# Nanobody mutations against a bacterial 8-oxo-dGTP diphosphatase

The target, 8-oxo-dGTP diphosphatase: MIYKKIPKDFSPKFQVVSCYLEYQGTLLFLHRPEHKSQGGKWGMPAGKVEAGETTEEALVREIKEEAGVEINKNKLHYLDKIAVRHSEYDFIYHMYKIELNEIPKIKINPAEHQDYKWATPQDALSLDLVTDLDECIKMYH

The starting nanobody and first template, numbered sequentially along the chain: QVQLQESGGGLVQAGGSLRLSCAASGSTISGSLAGWYRQAPGKQREFVAISFLGFIMYAGSVKGRFTISRDNAKNTVYLQMNSLEPEDTAVYYCNVVNTLGEYWGQGTQVTVSA

This is the structural model for those sequences.
Amino acid sequence: MIYKKIPKDFSPKFQVVSCYLEYQGTLLFLHRPEHKSQGGKWGMPAGKVEAGETTEEALVREIKEEAGVEINKNKLHYLDKIAVRHSEYDFIYHMYKIELNEIPKIKINPAEHQDYKWATPQDALSLDLVTDLDECIKMYH
Amino acid sequence: QVQLQESGGGLVQAGGSLRLSCAASGSTISGSLAGWYRQAPGKQREFVAISFLGFIMYAGSVKGRFTISRDNAKNTVYLQMNSLEPEDTAVYYCNVVNTLGEYWGQGTQVTVSA
């Protein structure tokens, strides 16, 4: 069961983080390789929080690994969280945003992504997005 | 209430590929967690893959070989299985979790021969 408000007794097995990198009203999208999971679709930096990390530290690591961008975790803005209760595991999905003052130099890891694009929220809805990212974009932008 | 029906299973030689489909009805899968699980004879059902809001996770044994995807317009979840091994032989189950509950398909048999 999916909850928009975390139940009081909720004990997640793991946590997931994602981040909208914003520059002058555009968002960063990463193009997945055709032969990998959700191949050929566009997504944003996201991943699982590792042992010993805060959610912000996980985002710094994921954004560096996926886009080659160094961000200041103190400038992250928390948007929302969703609890997922599943028969085999529970987890929390955290959503963040960061507004960048300058367009960063993107360095795609070709083992993980094939390209990148900056797009407005409106234009992004025309991309072949990873599943349900269009609903997330509409919700927060 | 979501109703799930798997298809695309069958017999395939080792090294081959199959694409499983899971047609959902009764509600949209948009905004839901979607997943694939499998159960081999005499074993407990095990996690294969999940997809939720751009997050994707795989079991270590299938990572790099299997791809979960979905088409919200067709209300369908997919599992592309490449480089199949005899150890992948199982009944494969589709799973959806939304704000109303957790739903399972009836399963489709995949058999990988040496």
């Amino acid at each position: 069961m999916i909850y928009k408000k975390i139940p009081k007794d909720f004990s997640p097995k793991f946590q997931v983080v994602s981040c909208y990198l914003e520059y002058q009203g555009t968002l960063l999208f990463l193009h997945r390789p055709e032969h990998k999971s959700q191949g050929g679709k566009w997504g944003m930096p996201a991943g699982k929080v590792e042992a010993g990390e805060t959610t912000e530290e996980a985002l710094v690591r994921e954004i560096k690994e996926e886009a080659g961008v160094e961000i200041n975790k103190n400038k992250l803005h928390y948007l929302d969280k969703i609890a997922v209760r599943h028969s085999e595991y529970d987890f929390i999905y955290h959503m963040y945003k960061i507004e960048l003052n300058e367009i960063p130099k993107i360095k795609i890891n070709p083992a993980e992504h094939q390209d990148y694009k900056w797009a407005t929220p409106q234009d992004a809805l025309s991309l072949d997005l990873v599943t349900d990212l269009d609903e997330c974009i509409k919700m927060y932008h | 209430q979501v109703q799930l029906q798997e298809s695309g299973g069958g017999l395939v030689q080792a090294g081959g590929s199959l694409r499983l489909s899971c047609a959902a009805s009764g509600s949209t899968i948009s905004g839901s967690l979607a997943g694939w699980y499998r159960q081999a004879p005499g074993k407990q059902r095990e996690f294969v893959a999940i997809s939720f809001l751009g997050f994707i996770m795989y079991a270590g044994s299938v990572k790099g070989r299997f791809t979960i995807s979905r088409d919200n317009a067709k209300n369908t979840v997919y599992l592309q299985m490449n480089s199949l091994e005899p150890e992948d032989t199982a009944v494969y189950y589709c799973n959806v979790v939304n704000t109303l509950g957790e739903y399972w398909g009836q399963g489709t048999q995949v058999t990988v021969s040496a």

All structures and binding effects here are computed predictions rather than laboratory measurements.

## S30N+F52W

Problem: Choose one label for S30N+F52W: beneficial, detrimental, or neutral.

Solution: Strongly detrimental, by prediction, so the template stays. In the template, the binder's Ser30 (CDR1) hydrogen-bonds to target Glu135, and its Phe52 (CDR2) nestles among target Ile2, Ile82, Val84, Phe91 and Tyr93. The mutant cannot be placed reliably. Tryptophan may overfill that hydrophobic patch, but either mutation could be responsible.

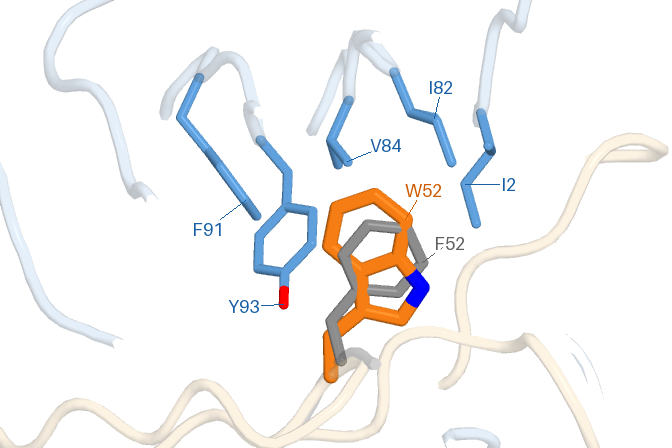
F52W beside target Ile2, Ile82, Val84, Phe91 and Tyr93, with the old side chain gray, the new one orange and target residues blue. Here and below, any dashes link polar atoms that lie close in one sampled model; the discussion ignores those that don't recur across predictions.

## Y58D

Problem: Estimate whether Y58D improves, impairs, or maintains binding.

Solution: It likely improves binding, and becomes the template. The binder's Tyr58 (CDR2) rests against target Ser37, which aspartate only grazes. Binder Thr67 gains contact with target Lys36, while binder Ser30 loses its hydrogen bond. A small acidic residue may suit this polar, lysine-bearing loop, though the contacts offer no clear explanation.

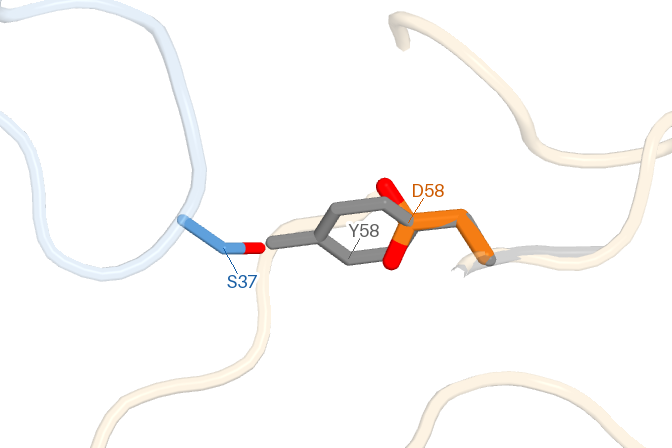
Y58D beside target Ser37.

## L53M+E102H

Problem: Rate L53M+E102H as a modification to the binder's binding.

Solution: Very harmful, most likely; neither mutation is kept. The binder's Met53 (CDR2) preserves leucine's contacts with target Tyr93 and Cys136. In CDR3, His102 still touches target His86 but trades glutamate's hydrogen bonds to target Ser87 for bonds to the backbone of target Met1 and Arg85. Losing the Ser87 bonds is a plausible cost, though neither mutation is tested alone.

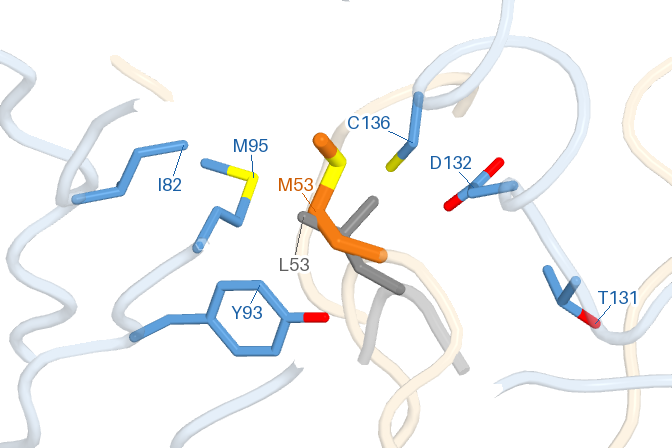
L53M with target Tyr93, Asp132 and Cys136.

## F55S+L100I

Problem: What's the likely effect of F55S+L100I?

Solution: A large predicted loss in binding, leaving the template unchanged. The binder's Phe55 (CDR2) lies against target Val16 and Gly47, whereas its Leu100 (CDR3) only brushes target Met1. No dependable binding arrangement emerges for the mutant. Removing the aromatic ring seems the likelier cause, but this pair cannot settle that.

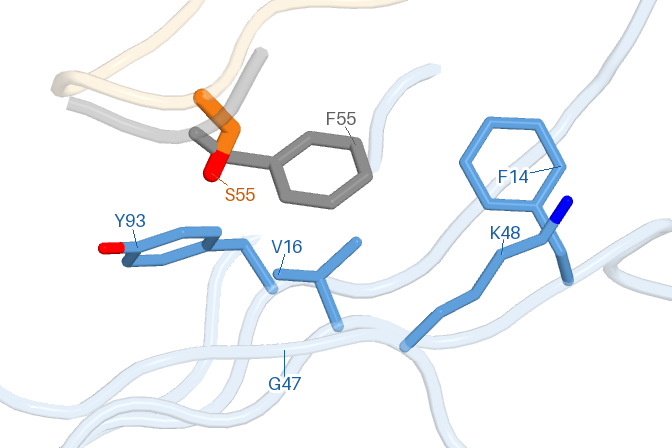
F55S with target Phe14, Val16, Gly47, Lys48 and Tyr93.

## F52Y

Problem: Choose one label for F52Y: beneficial, detrimental, or neutral.

Solution: Detrimental, as modelled, so phenylalanine stays. The binder's Tyr52 touches the same target residues as Phe52, but the backbone hydrogen bonds from binder Gly31 to target Asp132 and from binder Ile68 to target Ser37 disappear. The added hydroxyl may fit this hydrophobic patch poorly and nudge the binder aside.

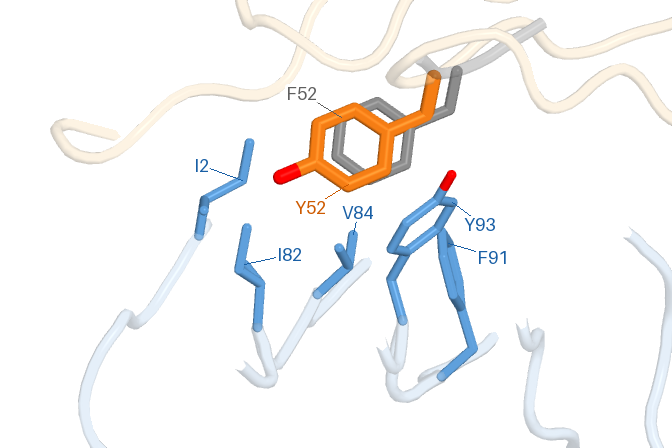
F52Y amid target Ile2, Ile82, Val84, Phe91 and Tyr93.

## L33V

Problem: Estimate whether L33V improves, impairs, or maintains binding.

Solution: It likely impairs binding severely, and is dropped. The binder's Leu33 (CDR1) reaches target Phe91; valine instead touches target Ile2 and Val84, while binder Ile50 picks up the Phe91 contact. The shorter, beta-branched side chain may force an unfavorable repacking.

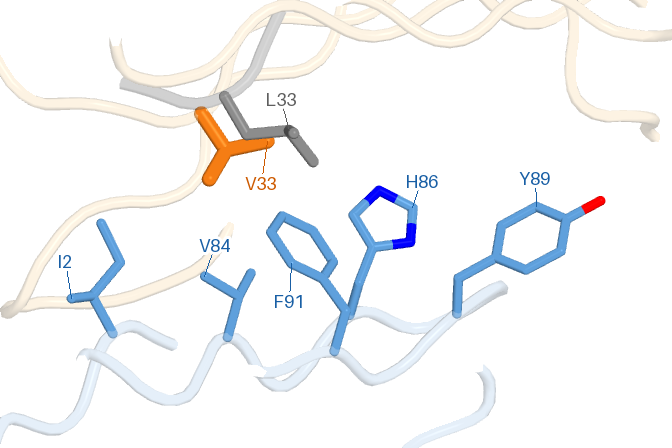
L33V with target Ile2, Val84 and Phe91.

## L53I

Problem: Rate L53I as a modification to the binder's binding.

Solution: Beneficial, most likely, and the mutant becomes the template. The binder's Ile53 retains leucine's packing against target Tyr93 and Cys136, adds target Asp132, and switches its backbone hydrogen bond from Tyr93 to target Gln38. Binder Phe55 gains target Phe14, while binder Gly54 loses its backbone bond to target Thr131. Isoleucine's branching may reseat CDR2 more favorably.

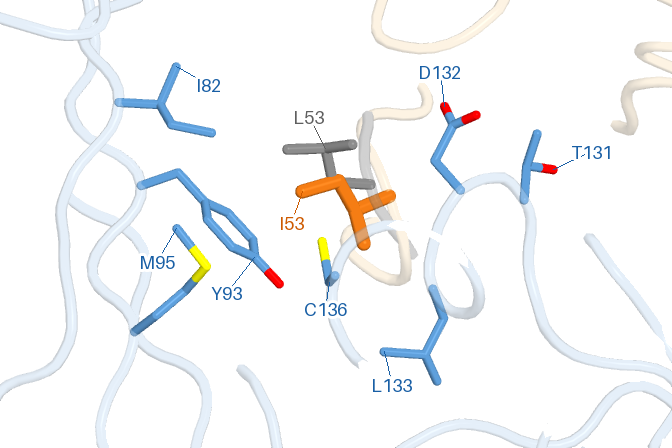
L53I with target Tyr93, Asp132 and Cys136.

## S30Y+G31Y

Problem: What's the likely effect of S30Y+G31Y?

Solution: Likely a large loss in binding; the template stands. Binder position 30 hardly meets target Asp132 before or after. Binder Tyr31 keeps glycine's backbone hydrogen bond to Asp132 and adds packing against target Ile82, while binder Ile53 loses touch with Asp132. The contacts explain little; the bulky rings may strain CDR1.

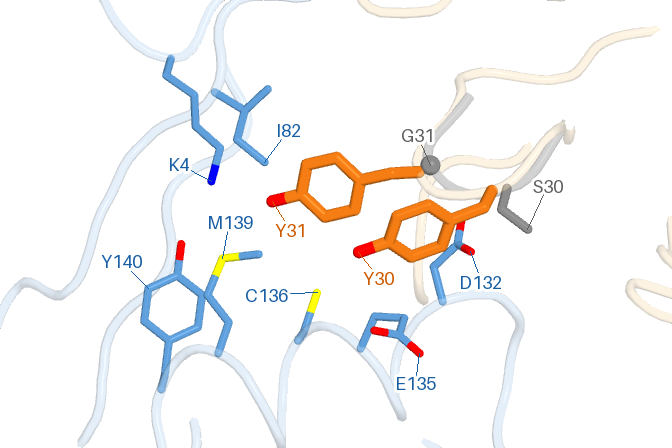
S30Y+G31Y near target Ile82, Asp132 and Glu135.

## G54L+T99E

Problem: Choose one label for G54L+T99E: beneficial, detrimental, or neutral.

Solution: Beneficial, by prediction, and both mutations enter the template. The binder's Gly54 (CDR2) only skims the target, but leucine fills a pocket lined by target Gly43, Met44, Ala46, Tyr93, Val130 and Leu133, and its backbone hydrogen-bonds to Tyr93. Binder Glu99 (CDR3) touches target Ile2, as threonine does. New hydrophobic burial is a plausible explanation, although the gain belongs to the pair.

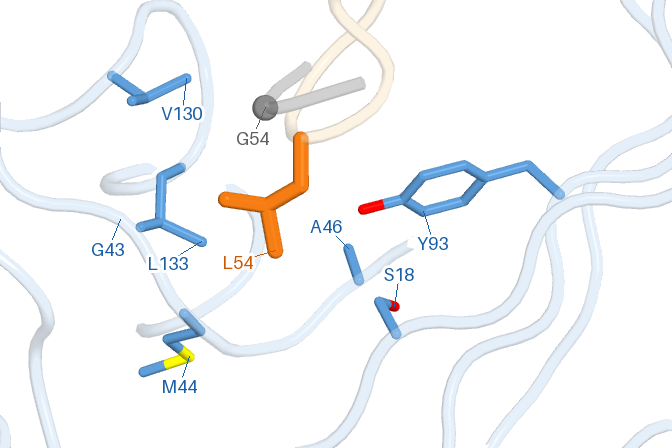
G54L among target Gly43, Met44, Ala46, Tyr93, Val130 and Leu133.

## L54M

Problem: Estimate whether L54M improves, impairs, or maintains binding.

Solution: It likely maintains binding, so leucine stays. The binder's Met54 keeps the backbone hydrogen bond and all the pocket contacts except target Leu133, which binder Ile53 takes over. The pocket appears to accept a flexible hydrophobic side chain of similar size.

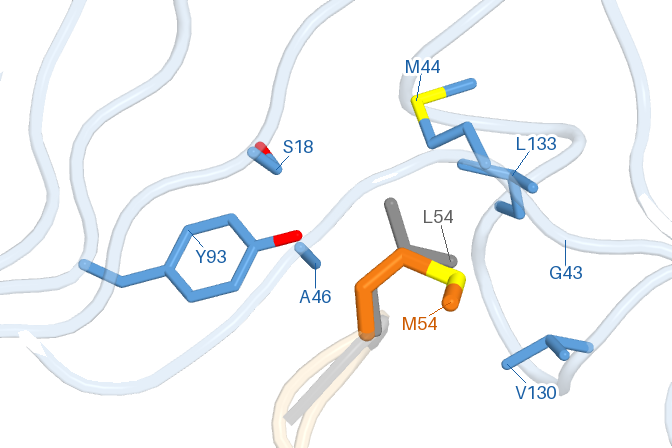
L54M among target Met44, Ala46, Tyr93, Val130 and Leu133.

## L54W

Problem: Rate L54W as a modification to the binder's binding.

Solution: Harmful, most likely, and not retained. The binder's Trp54 reaches target Ser18, Tyr20, Met95 and Cys136 and hydrogen-bonds to the backbone of target Met44 and Pro45. However, it gives up leucine's hold on target Tyr93, and binder Phe55 loses target Phe14 and Phe91. The indole is probably too large to fit without displacing its neighbor.

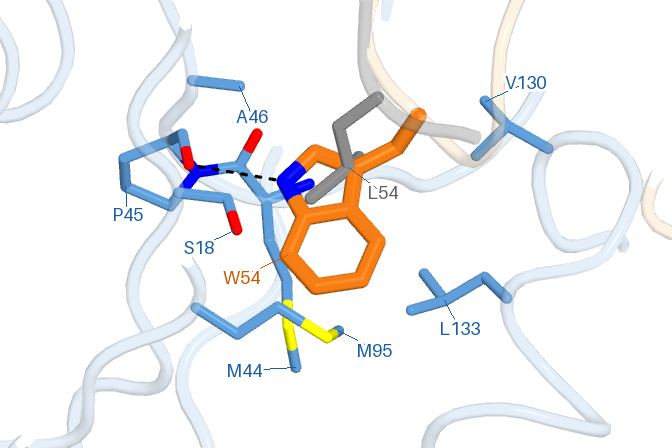
L54W with target Ser18, Met44, Pro45, Met95 and Leu133.

## I53L+L54G

Problem: What's the likely effect of I53L+L54G?

Solution: A large predicted loss, so the template holds. The binder's Leu53 packs much like isoleucine and bonds to target Tyr93 through its backbone. Binder Gly54 regains its backbone bond to target Thr131 but vacates the pocket, and binder Phe55 loses target Phe14, Lys48 and Phe91. Since Glu99 remains in the binder, the result suggests that the Ile53 and Leu54 pair matters, without separating their contributions.

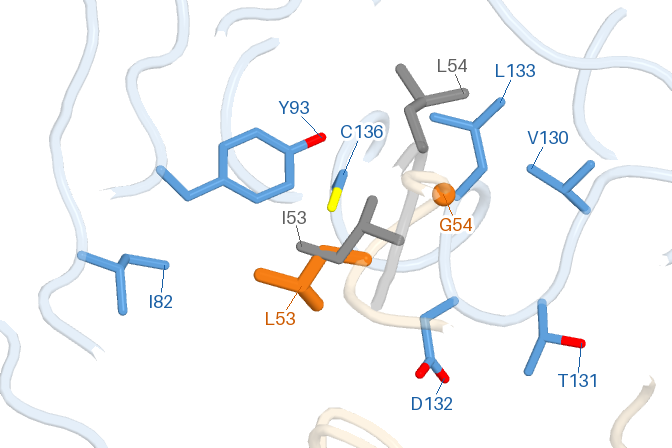
I53L+L54G with target Tyr93, Val130, Thr131, Leu133 and Cys136.

## N98D

Problem: Choose one label for N98D: beneficial, detrimental, or neutral.

Solution: Neutral, as modelled; asparagine stays. The binder's Asn98 (CDR3) makes a backbone-to-backbone hydrogen bond with target Ile2, and aspartate does the same. That bond does not involve the side chain, which may be why the added charge matters little.

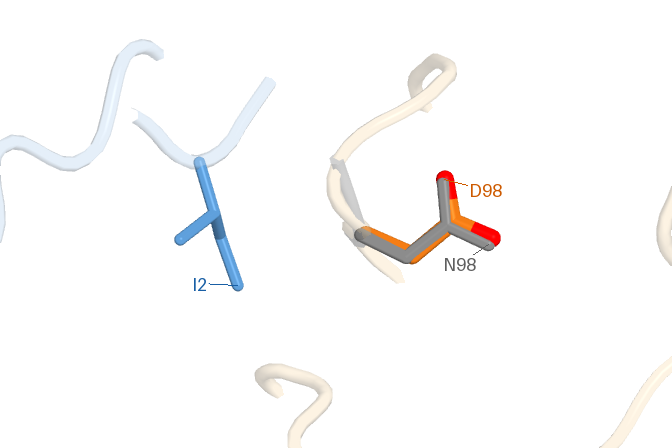
N98D beside target Ile2.

## N98M

Problem: Estimate whether N98M improves, impairs, or maintains binding.

Solution: It likely maintains binding, and the template is unchanged. The binder's Met98 also preserves the backbone bond to target Ile2. Binder Phe52 and Glu99 lose their Ile2 packing, while binder Leu33 gains target Val84 and Tyr89. With polar, acidic and hydrophobic residues faring alike, this position seems to act through its backbone.

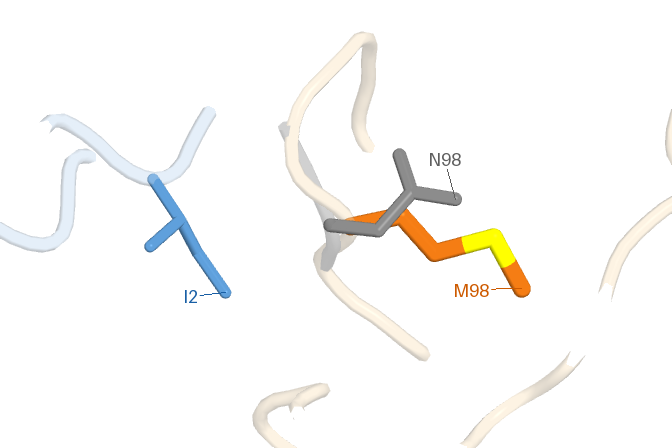
N98M beside target Ile2.

## F55S

Problem: Rate F55S as a modification to the binder's binding.

Solution: Very harmful, most likely, so phenylalanine remains. In this template the binder's Phe55 contacts target Phe14, Val16, Lys48, Phe91 and Tyr93. With serine, the modelled complex becomes too uncertain to interpret. A small polar side chain presumably cannot replace that packing, which could also account for the F55S+L100I result.

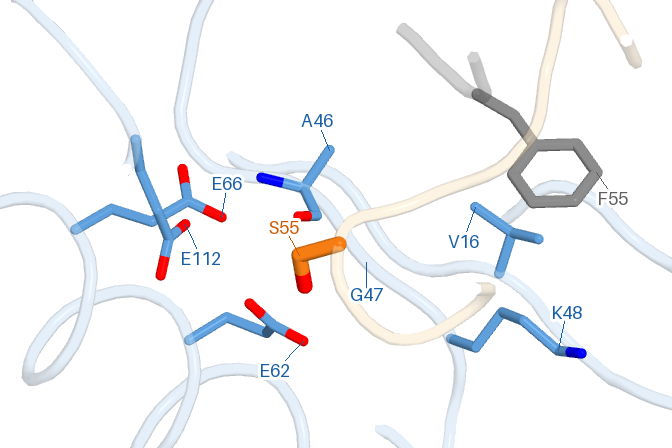
F55S laid onto the template's pose, near target Val16, Ala46, Gly47 and Lys48.

## I50W

Problem: What's the likely effect of I50W?

Solution: Likely a large loss in binding, and the mutation is dropped. The binder's Ile50 (CDR2) rests on target Tyr89. Tryptophan contacts target Phe14 and Phe91 instead, and binder Leu54 loses its packing against target Tyr93. The large ring may crowd a surface that binder Phe55 already uses.

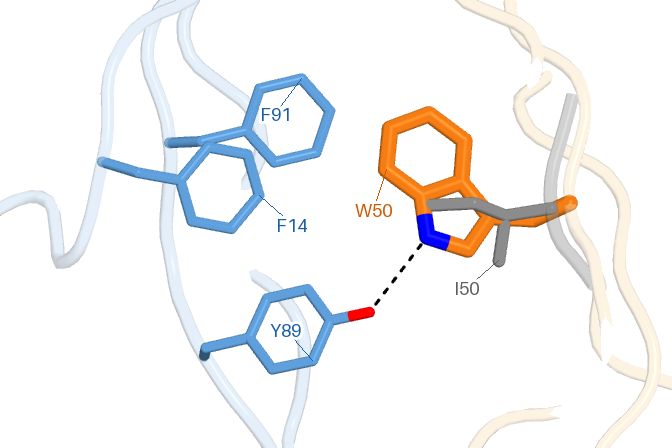
I50W with target Phe14, Tyr89 and Phe91.

## The resulting design

The best design carries L53I+G54L+Y58D+T99E. It is predicted to bind far better than the starting nanobody, with a confidently modelled interface.

Its sequence: QVQLQESGGGLVQAGGSLRLSCAASGSTISGSLAGWYRQAPGKQREFVAISFILFIMDAGSVKGRFTISRDNAKNTVYLQMNSLEPEDTAVYYCNVVNELGEYWGQGTQVTVSA

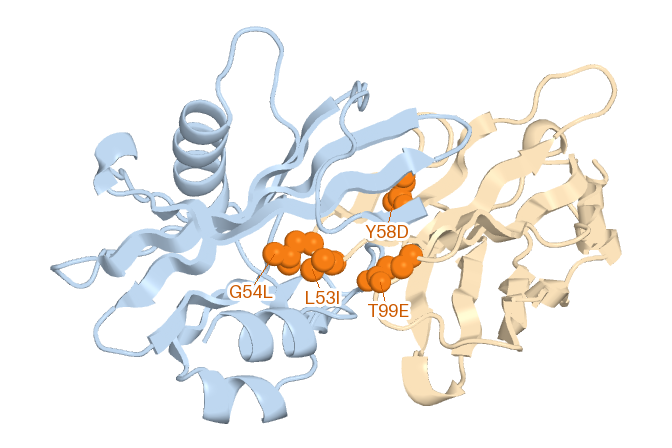
The whole final complex, with the target pale blue, the binder pale orange and side chains that differ from the start as orange spheres.

## What this target wants from a binder

The predictions favor a closely fitted hydrophobic CDR2. Binder position 52 suits phenylalanine, against the target's strand residues Ile2, Ile82, Val84, Phe91 and Tyr93. Position 53 does better with isoleucine than leucine, beside target Tyr93 and Cys136. Position 54 takes leucine or methionine in the pocket around target Met44, Val130 and Leu133, and position 55 favors keeping its phenylalanine against target Phe14 and Val16. The binder's Ile50 and Leu33 are best retained.

Polar contacts surround this core in the final model. Binder Asp58, favored over tyrosine, now hydrogen-bonds to target Ser37, and binder Glu102 bonds to target Ser87. The binder's framework residues Tyr37, Arg45, Arg70 and Asn72, none of them mutated, engage target His86, Glu88 and Asp132. Binder position 98 tolerates varied side chains.

The predictions argue against tryptophan at binder positions 50 and 54, tyrosine at 52, valine at 33, serine at 55, and paired tyrosines at 30 and 31. Fit appears to count for more than bulk on this surface.